The binder covers a mostly helical face of a replication protein from Enterobacteriaceae. This surface is mixed: a greasy strip of valine, phenylalanine, leucine and methionine runs between patches of lysine and arginine, and a nearby loop carries an acid. Every effect noted here is computed, not measured: a structure prediction model scores the interfaces, and the scores are compared.

Target sequence: MSLAEVFYLSKSEPVEQERRVADIDDGYTRFANELLEAIASADLTARQLKVMLAYVRKTYGFNKKTDRIADEQIAQLTGLSRQNVNKAKKELISMNCLFMDGNQIGVNSEVSAWQFSKCLQVSNFVSKLETKNVSKLEVMTPTYW

Starting binder sequence: SNNLYGPATPEEEEDVDHILDQMVDGLAMIYHLSPRIKRRLRRAGNTPRVRQLLLMYDRTDDPELEEEIGIQIIAILLPLLRRIMREERAAQQ

The two are predicted to dock like this:
């Protein structure tokens, strides 16, 4: 067997296959098991779930509970457009899954406080519907105020 | 321009279910709905027309269009809720 034959075989095999195996020695994110389980069982859309996981990575992945995180950073991590990130972010804040602390954002670790309602959005839609088409059914106004 | 109207993927069908749940939960919080009335609304609101609107609501990244679609969804769900509430009150007399 010639050196040229050995070189040719060696060269072609490494170039044709590349495996990427996640290794904890290359980094990991430490966060509570209860938080992971709450995210896994949450009544969220696929977009919302991706954004939640991205915020976990950008906070707990750096041993922080909050950070200044541009929408572009979440977009790059999730593959979502910046506009779709912003949309999901606002929805997750309204559901108390994310919170704002000044210029910082974080995942709300009080998982019992998460509410998967669109209460704020729905309230806005109800209000705007009543403005466009005044209804005598305002007598049925919510007592939740 | 026509991607809002294409058929839903299986993932999108599941996302539509989640959004309907979230909007019904929102109405339940606003109007303090009993679990029975909430379940009736969830069932009555799960129509092809409402599902199409929910799909468009999820797909659009235009905030003004998103709001317009959201208002249309509530314009359908709110009268259904009001009818269910009347029927439930009548049934308890």
């Amino acid at each position: 067997m010639s050196l040229a034959e050995v070189f040719y075989l060696s060269k072609s095999e490494p170039v044709e296959q590349e495996r990427r195996v996640a290794d904890i020695d290359d980094g990991y994110t430490r966060f509570a098991n209860e938080l992971l389980e709450a995210i896994a069982s949450a009544d969220l859309t696929a977009r919302q779930l991706k954004v939640m996981l991205a915020y976990v990575r950008k906070t707990y992945g750096f041993n922080k509970k909050t950070d200044r995180i541009a929408d572009e950073q979440i977009a790059q991590l999730t593959g979502l457009s910046r506009q779709n990130v912003n949309k999901a972010k606002k929805e997750l804040i309204s559901m108390n899954c994310l919170f704002m602390d000044g210029n910082q954002i974080g995942v709300n670790s009080e998982v019992s406080a998460w509410q998967f309602s669109k209460c704020l959005q729905v309230s806005n839609f109800v209000s705007k519907l009543e403005t466009k088409n005044v209804s005598k059914l305002e007598v049925m106004t919510p007592t939740y105020w | 321009s026509n991607n809002l109207y294409g058929p839903a993927t299986p993932e999108e069908e599941e996302d539509v279910d989640h959004i309907l749940d979230q909007m019904v939960d929102g109405l339940a919080m606003i109007y303090h709905l009993s679990p029975r009335i909430k379940r009736r609304l969830r069932r009555a609101g799960n129509t092809p027309r409402v599902r199409q609107l929910l799909l468009m609501y999820d797909r659009t990244d235009d905030p003004e269009l998103e709001e317009e679609i959201g208002i249309q969804i509530i314009a359908i769900l709110l009268p259904l809720l009001r009818r269910i509430m009347r029927e439930e009150r009548a049934a308890q007399q």

Three helices of the binder do most of the work. Helix 1 runs past the target's loop at Asp43, Leu44 and Thr45 and on to Lys118 and Val122. Helix 3 meets Arg47 and Lys87. Helix 4 lies along Phe125, Val126 and Leu129, with its acids near Lys87 and Lys128.

## Mutant 1: aspartate 25 to alanine

Entry for aspartate 25 to alanine: relative to the best design so far, predicted binding improves. On helix 1, the binder's Asp25 rests against the target's Ser117 with its negative charge close to Asp43, also negative. Ala25 still touches Ser117, and the binder's Gln22 now reaches Ser117 and Met95 as well. Removing a repulsion between like charges is a likely reason. Alanine 25 is carried forward.

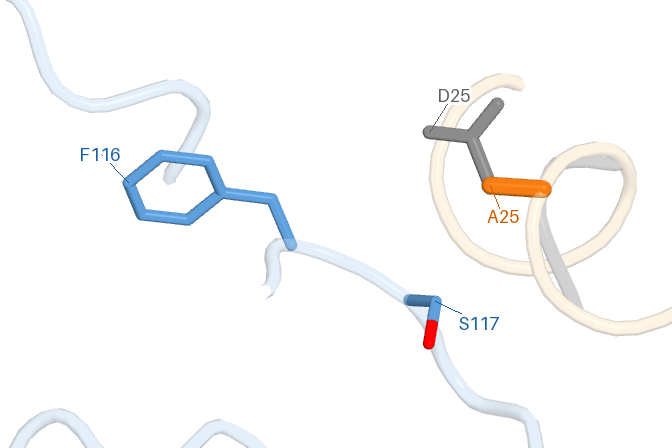
Close-up of aspartate 25 to alanine, old side chain gray, new one orange, with the target's Phe116 and Ser117 in blue. In every panel, a dashed line is a polar contact in that particular model; a bond that most other predictions lack is treated as absent in the text.

## Mutant 2: aspartate 58 to asparagine

Evaluated aspartate 58 to asparagine. This mutant is predicted to bind about as strongly as the best design so far. Asp58, on the binder's helix 3, forms a salt bridge with the target's Arg47, while its backbone hydrogen-bonds to Arg47 and Lys87. Asn58 has no charge, so the salt bridge goes, but a hydrogen bond to Arg47 replaces it and the backbone bonds stay. Those surviving bonds probably make up for the lost charge. Aspartate 58 stays in the design.

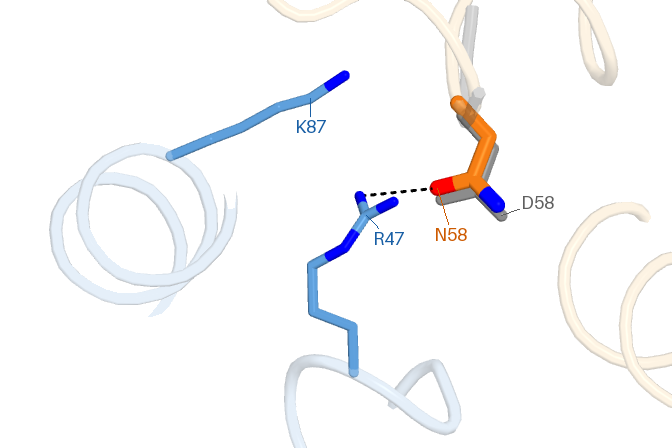
Close-up of aspartate 58 to asparagine, with the target's Arg47 and Lys87.

## Mutant 3: leucine 27 to alanine

The leucine 27 to alanine mutant is expected to gain affinity for the target. Leu27 sits on helix 1 and packs against the target's Val122. Ala27 is much smaller and hardly reaches that valine. The contacts therefore show a loss where the prediction shows a gain, and they do not explain it. At most, they suggest that leucine's bulk isn't needed here. Alanine 27 joins alanine 25 in the best design so far.

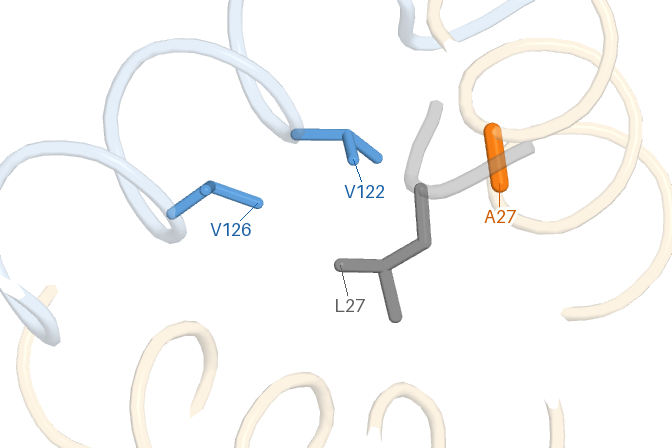
Close-up of leucine 27 to alanine, with the target's Val122 and Val126.

## Mutant 4: glutamine 22 to proline

Following glutamine 22 to proline, this binder is predicted to bind the target far less tightly. Gln22 is a busy residue on helix 1: its side chain hydrogen-bonds to the backbone of the target's Asp43 and to Gln48, and it packs on Met95, Phe116, Ser117 and Lys118. Pro22 keeps the last three neighbors and a backbone bond to Lys118, but loses the rest. New contacts from the binder's Tyr57 to Gln121 and Glu66 to Lys87 don't compensate. Proline's side chain cannot hydrogen-bond and it fits poorly within a helix, which likely accounts for the drop. Glutamine 22 stays.

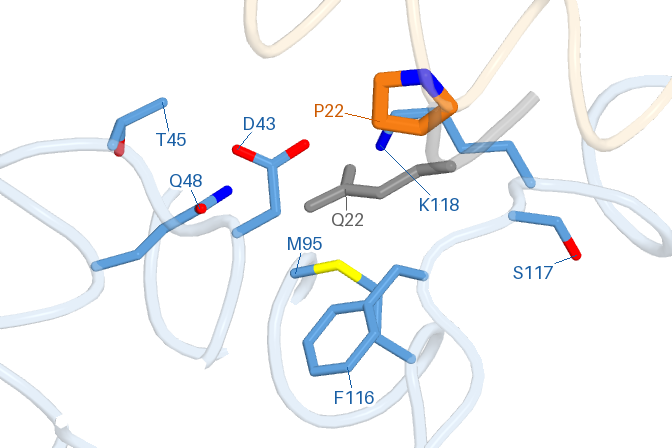
Close-up of glutamine 22 to proline, with the target's Asp43, Thr45, Gln48, Met95, Phe116, Ser117 and Lys118.

## Mutant 5: glutamate 68 to glycine

Let's talk about glutamate 68 to glycine. It isn't predicted to change binding to the target noticeably. Glu68, on helix 4, lies against the target's Met140. Gly68 has no side chain to offer, and the contact disappears. A charged residue gains little from a greasy methionine, so this contact was probably worth little. Glutamate 68 stays.

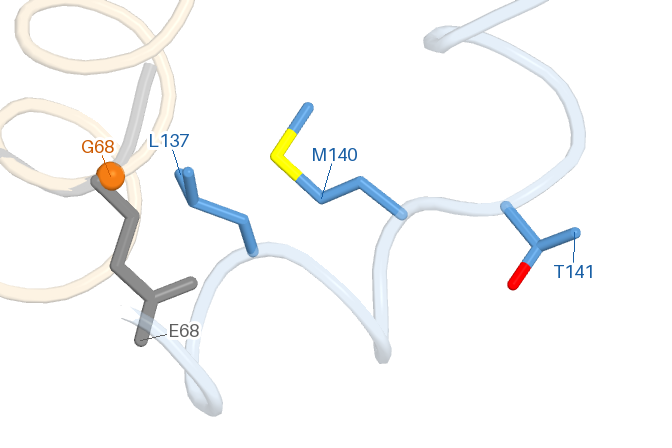
Close-up of glutamate 68 to glycine, with the target's Leu137, Met140 and Thr141.

## Mutant 6: alanine 25 to lysine

After alanine 25 to lysine, the mutant is predicted to show near parity in affinity with the best design so far. This swap returns to the helix 1 position beside the target's Ser117. Lys25 packs on that serine just as Ala25 does, and forms no recorded bond to Asp43. Neither residue brings a negative charge near that acid, which may be what matters most here. Alanine 25 stays.

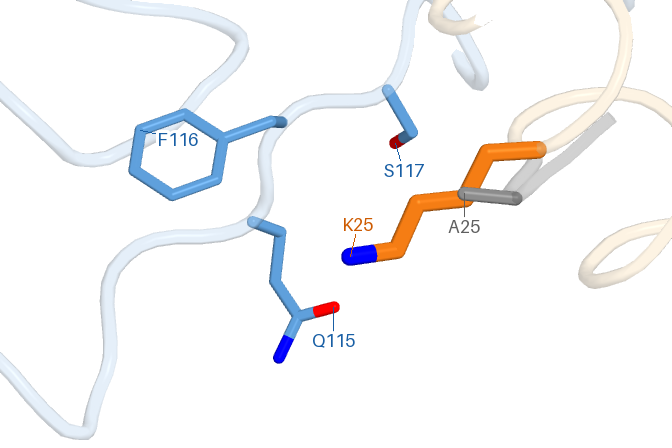
Close-up of alanine 25 to lysine, with the target's Gln115, Phe116 and Ser117.

## Mutant 7: glutamate 66 to isoleucine

Entry for glutamate 66 to isoleucine: relative to the best design so far, predicted binding deteriorates sharply. Glu66, on helix 4, packs on the target's Lys87, though Glu91 puts a like charge nearby. With Ile66 the model no longer settles on a trustworthy placement, so there are no new contacts to read. Isoleucine has neither the charge nor the full reach of glutamate toward Lys87, a possible cause. Glutamate 66 stays.

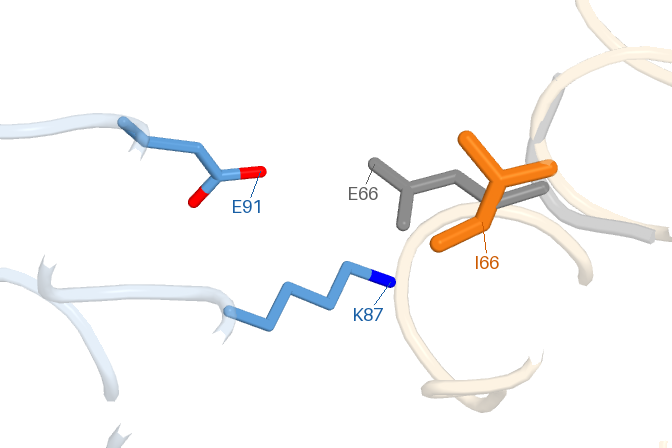
Close-up of glutamate 66 to isoleucine, the variant laid onto the earlier design's pose, with the target's Lys87 and Glu91.

## Mutant 8: arginine 49 to leucine

Evaluated arginine 49 to leucine. This mutant is predicted to bind more weakly than the best design so far. Arg49 is on helix 3 and makes no lasting contact with the target; neither does Leu49. The swap trades a positive charge for a greasy side chain, but nothing at the interface shows why that should cost affinity. The cause stays open, and arginine 49 stays in place.

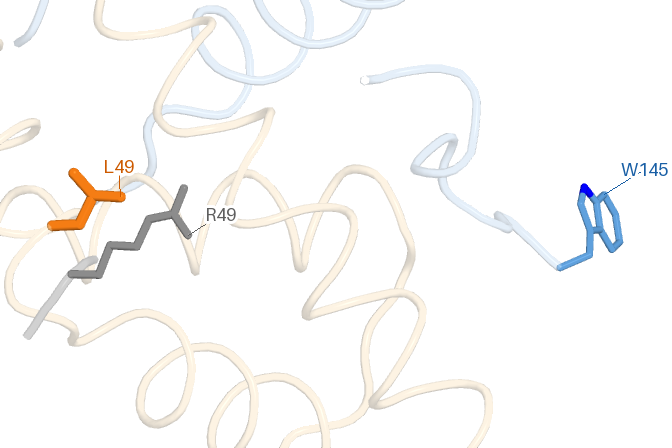
Close-up of arginine 49 to leucine, with the target's Trp145.

## Mutant 9: aspartate 15 to methionine

The aspartate 15 to methionine mutant is expected to lose a great deal of affinity for the target. On helix 1, Asp15 packs on the target's Thr45 and its side chain hydrogen-bonds to the backbone of Ala46. Met15 keeps the threonine but not the bond, and the whole binder shifts. Glu11 leaves Ala46, His18 loses its bond to Asp43, Ile19 comes off Thr45, and Asp58 ends up near Glu91, another acid. Methionine's greasy side chain is a poor stand-in for an acid that hydrogen-bonds, which may be what loosens this end. Aspartate 15 stays.

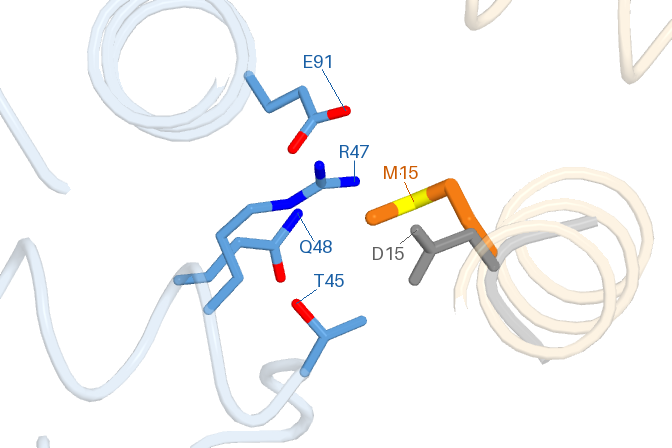
Close-up of aspartate 15 to methionine, the old binder laid onto the new pose, with the target's Thr45, Arg47, Gln48 and Glu91.

## Mutant 10: methionine 23 to lysine

Following methionine 23 to lysine, this binder is predicted to bind the target far less tightly. Met23 packs on the target's Lys118 and Val122 from helix 1. With Lys23, the prediction gives no placement worth trusting. A likely problem is that the swap sets a positive charge beside Lys118, also positive, and takes a greasy side chain away from Val122. Methionine 23 stays.

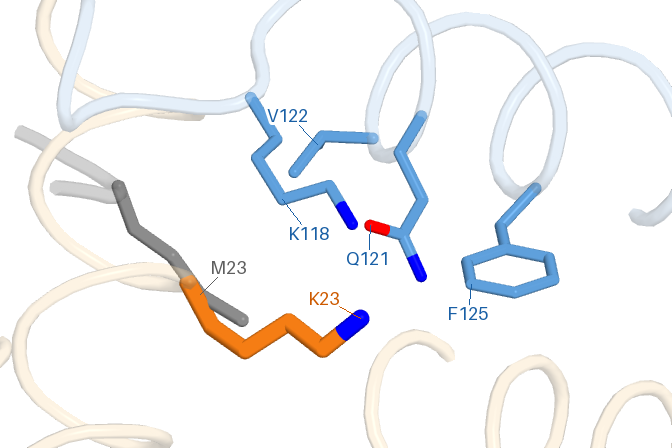
Close-up of methionine 23 to lysine, with the target's Lys118, Gln121, Val122 and Phe125.

## Mutant 11: glutamate 68 to aspartate

Let's talk about glutamate 68 to aspartate. Predicted binding to the target hardly changes. This is the helix 4 position near the target's Met140 again. Asp68 keeps the negative charge on a shorter side chain, and its contact with the methionine is only marginal. As with glycine, losing most of this contact appears to cost little. Glutamate 68 stays.

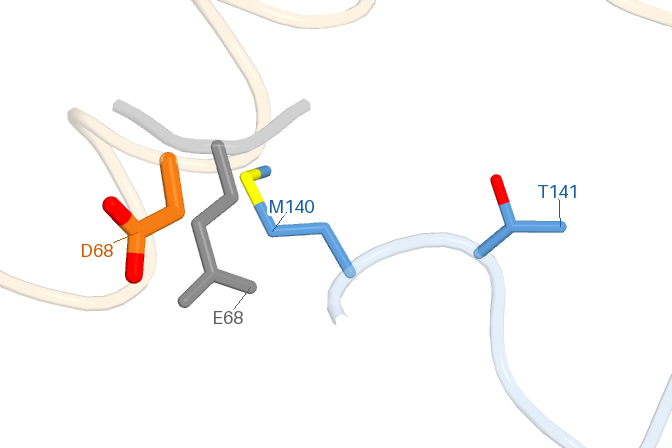
Close-up of glutamate 68 to aspartate, with the target's Met140 and Thr141.

## Mutant 12: leucine 78 to asparagine

After leucine 78 to asparagine, the mutant is predicted to show a large loss in affinity relative to the best design so far. Leu78 packs on the target's Val126 from helix 4, one greasy side chain against another. Asn78 leaves the model without a reliable pose. Placing a polar side chain where a greasy one faced valine is the probable fault. Leucine 78 stays.

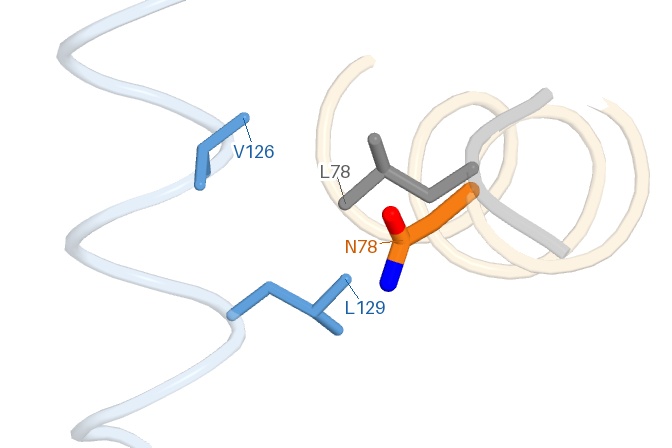
Close-up of leucine 78 to asparagine, the variant laid onto the earlier design's pose, with the target's Val126 and Leu129.

## Mutant 13: glutamate 66 to aspartate

Entry for glutamate 66 to aspartate: relative to the best design so far, predicted binding deteriorates badly. Glu66 packs on the target's Lys87 from helix 4. Asp66 carries the same charge on a shorter side chain, yet the pose again becomes unreliable. Charge alone evidently isn't enough at this position; the reach of glutamate may matter too. Glutamate 66 stays.

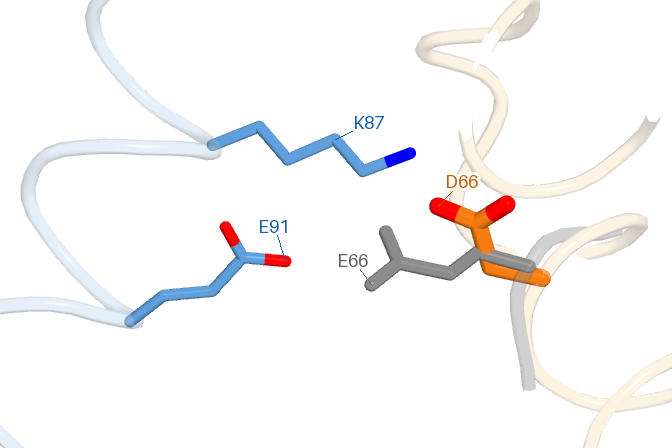
Close-up of glutamate 66 to aspartate, the variant laid onto the earlier design's pose, with the target's Lys87 and Glu91.

## Mutant 14: histidine 18 to lysine

Evaluated histidine 18 to lysine. This mutant is predicted to bind more strongly than the best design so far. His18, on helix 1, hydrogen-bonds to the target's Asp43 and packs on Asp43, Leu44 and Thr45. Lys18 covers the same three residues, but its side chain hydrogen-bonds to the backbone of Leu44 instead. A positive charge near Asp43 may contribute, though the contacts don't prove it. Lysine 18 is carried forward with alanine 25 and alanine 27.

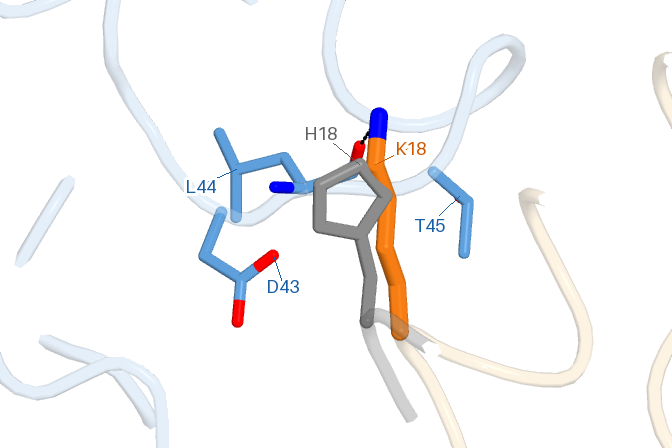
Close-up of histidine 18 to lysine, with the target's Asp43, Leu44 and Thr45.

## Mutant 15: aspartate 61 to isoleucine

The aspartate 61 to isoleucine mutant is expected to lose affinity for the target. Asp61 lies in a loop of the binder and packs on the target's Gln83, and Ile61 does the same. The losses fall elsewhere: Lys18 no longer packs on Thr45, Gln22 leaves Met95, and Glu66 leaves Lys87. These scattered losses may account for the weaker prediction, but how the swap causes them isn't clear. Aspartate 61 stays.

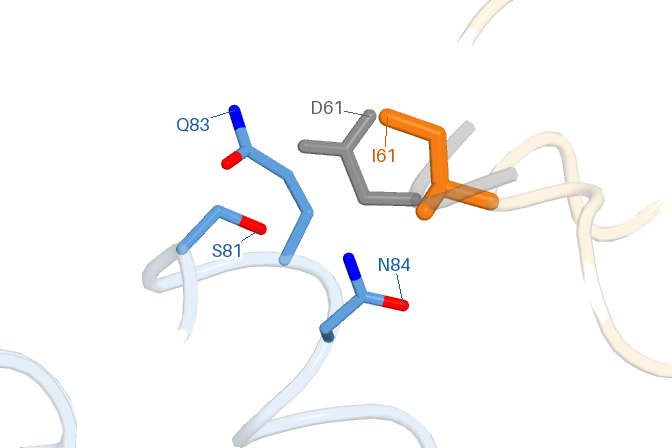
Close-up of aspartate 61 to isoleucine, with the target's Ser81, Gln83 and Asn84.

## Mutant 16: leucine 78 to tyrosine

Following leucine 78 to tyrosine, this binder is predicted to bind the target about as tightly as the best design so far. Leu78 touches the target's Val126 from helix 4, while Tyr78 makes no lasting contact. So the valine contact itself can't be essential. Tyrosine's large aromatic ring may still suit these greasy surroundings better than a small polar side chain. Leucine 78 stays.

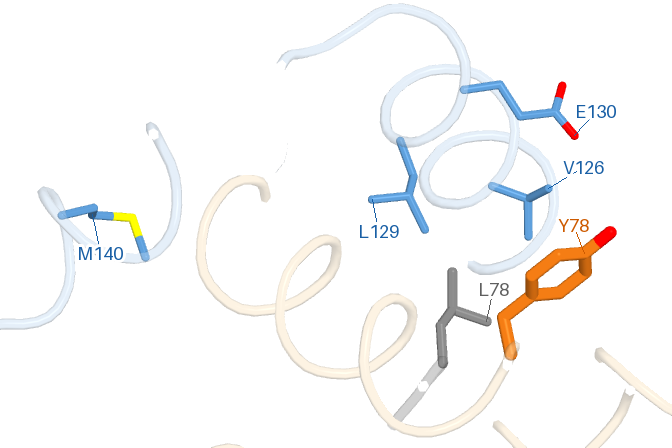
Close-up of leucine 78 to tyrosine, with the target's Val126, Leu129, Glu130 and Met140.

## Mutant 17: lysine 18 to arginine

Let's talk about lysine 18 to arginine. It is predicted to hurt binding to the target severely. Arg18 keeps the positive charge, the bond to the backbone of Leu44 and the packing on Leu44 and Thr45, and it even forms a salt bridge with Asp43. On contacts alone it looks at least as good as Lys18. They don't explain the loss, and they show that positive charge is not sufficient here. Lysine 18 stays.

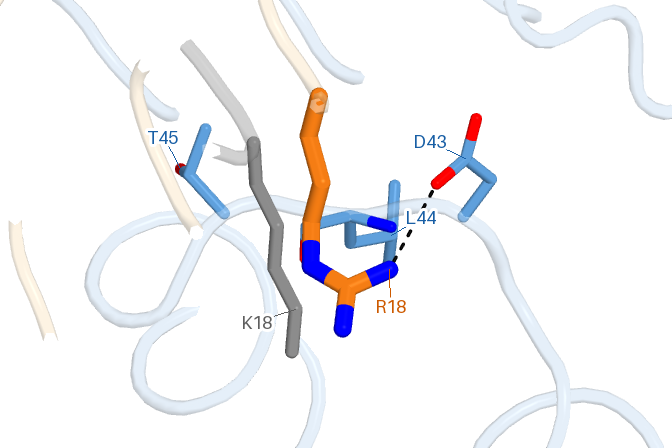
Close-up of lysine 18 to arginine, with the target's Asp43, Leu44 and Thr45.

## The final design

The overall best is the starting binder with alanine 25, alanine 27 and lysine 18. Its predicted binding is far better than the start's, and its modelled interface is confident.

Final binder sequence: SNNLYGPATPEEEEDVDKILDQMVAGAAMIYHLSPRIKRRLRRAGNTPRVRQLLLMYDRTDDPELEEEIGIQIIAILLPLLRRIMREERAAQQ

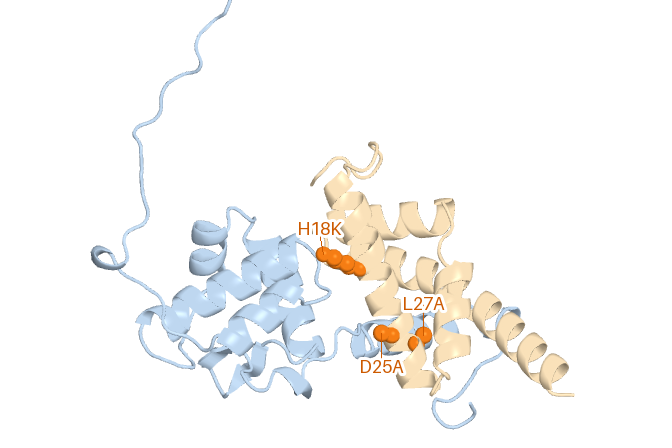
The whole final complex, target pale blue and binder pale orange, with the side chains that differ from the start as orange spheres.

## What this target wants from a binder

Along helix 1, the predictions favor side chains that hydrogen-bond to the loop around Asp43: glutamine at 22, aspartate at 15 and lysine at 18, where arginine fares far worse despite its charge. Position 25 does better without a negative charge near Asp43, and alanine and lysine serve about equally. Position 23 favors greasy methionine over lysine beside Lys118 and Val122. At 27, small alanine is preferred to leucine, for reasons the contacts leave open.

On helix 4, glutamate at 66 looks hard to replace: neither isoleucine nor the shorter aspartate holds up near Lys87. Position 78 accepts leucine or tyrosine but not asparagine. Position 68 is forgiving, and so is 58 on helix 3, at least toward asparagine, which still bonds to Arg47.

What the predictions advise against is proline in helix 1 at 22, added acid near Asp43, and positive charge at 23 against Lys118. Arginine 49 and aspartate 61 are also better kept than exchanged for greasy residues, even though their own contacts don't show why.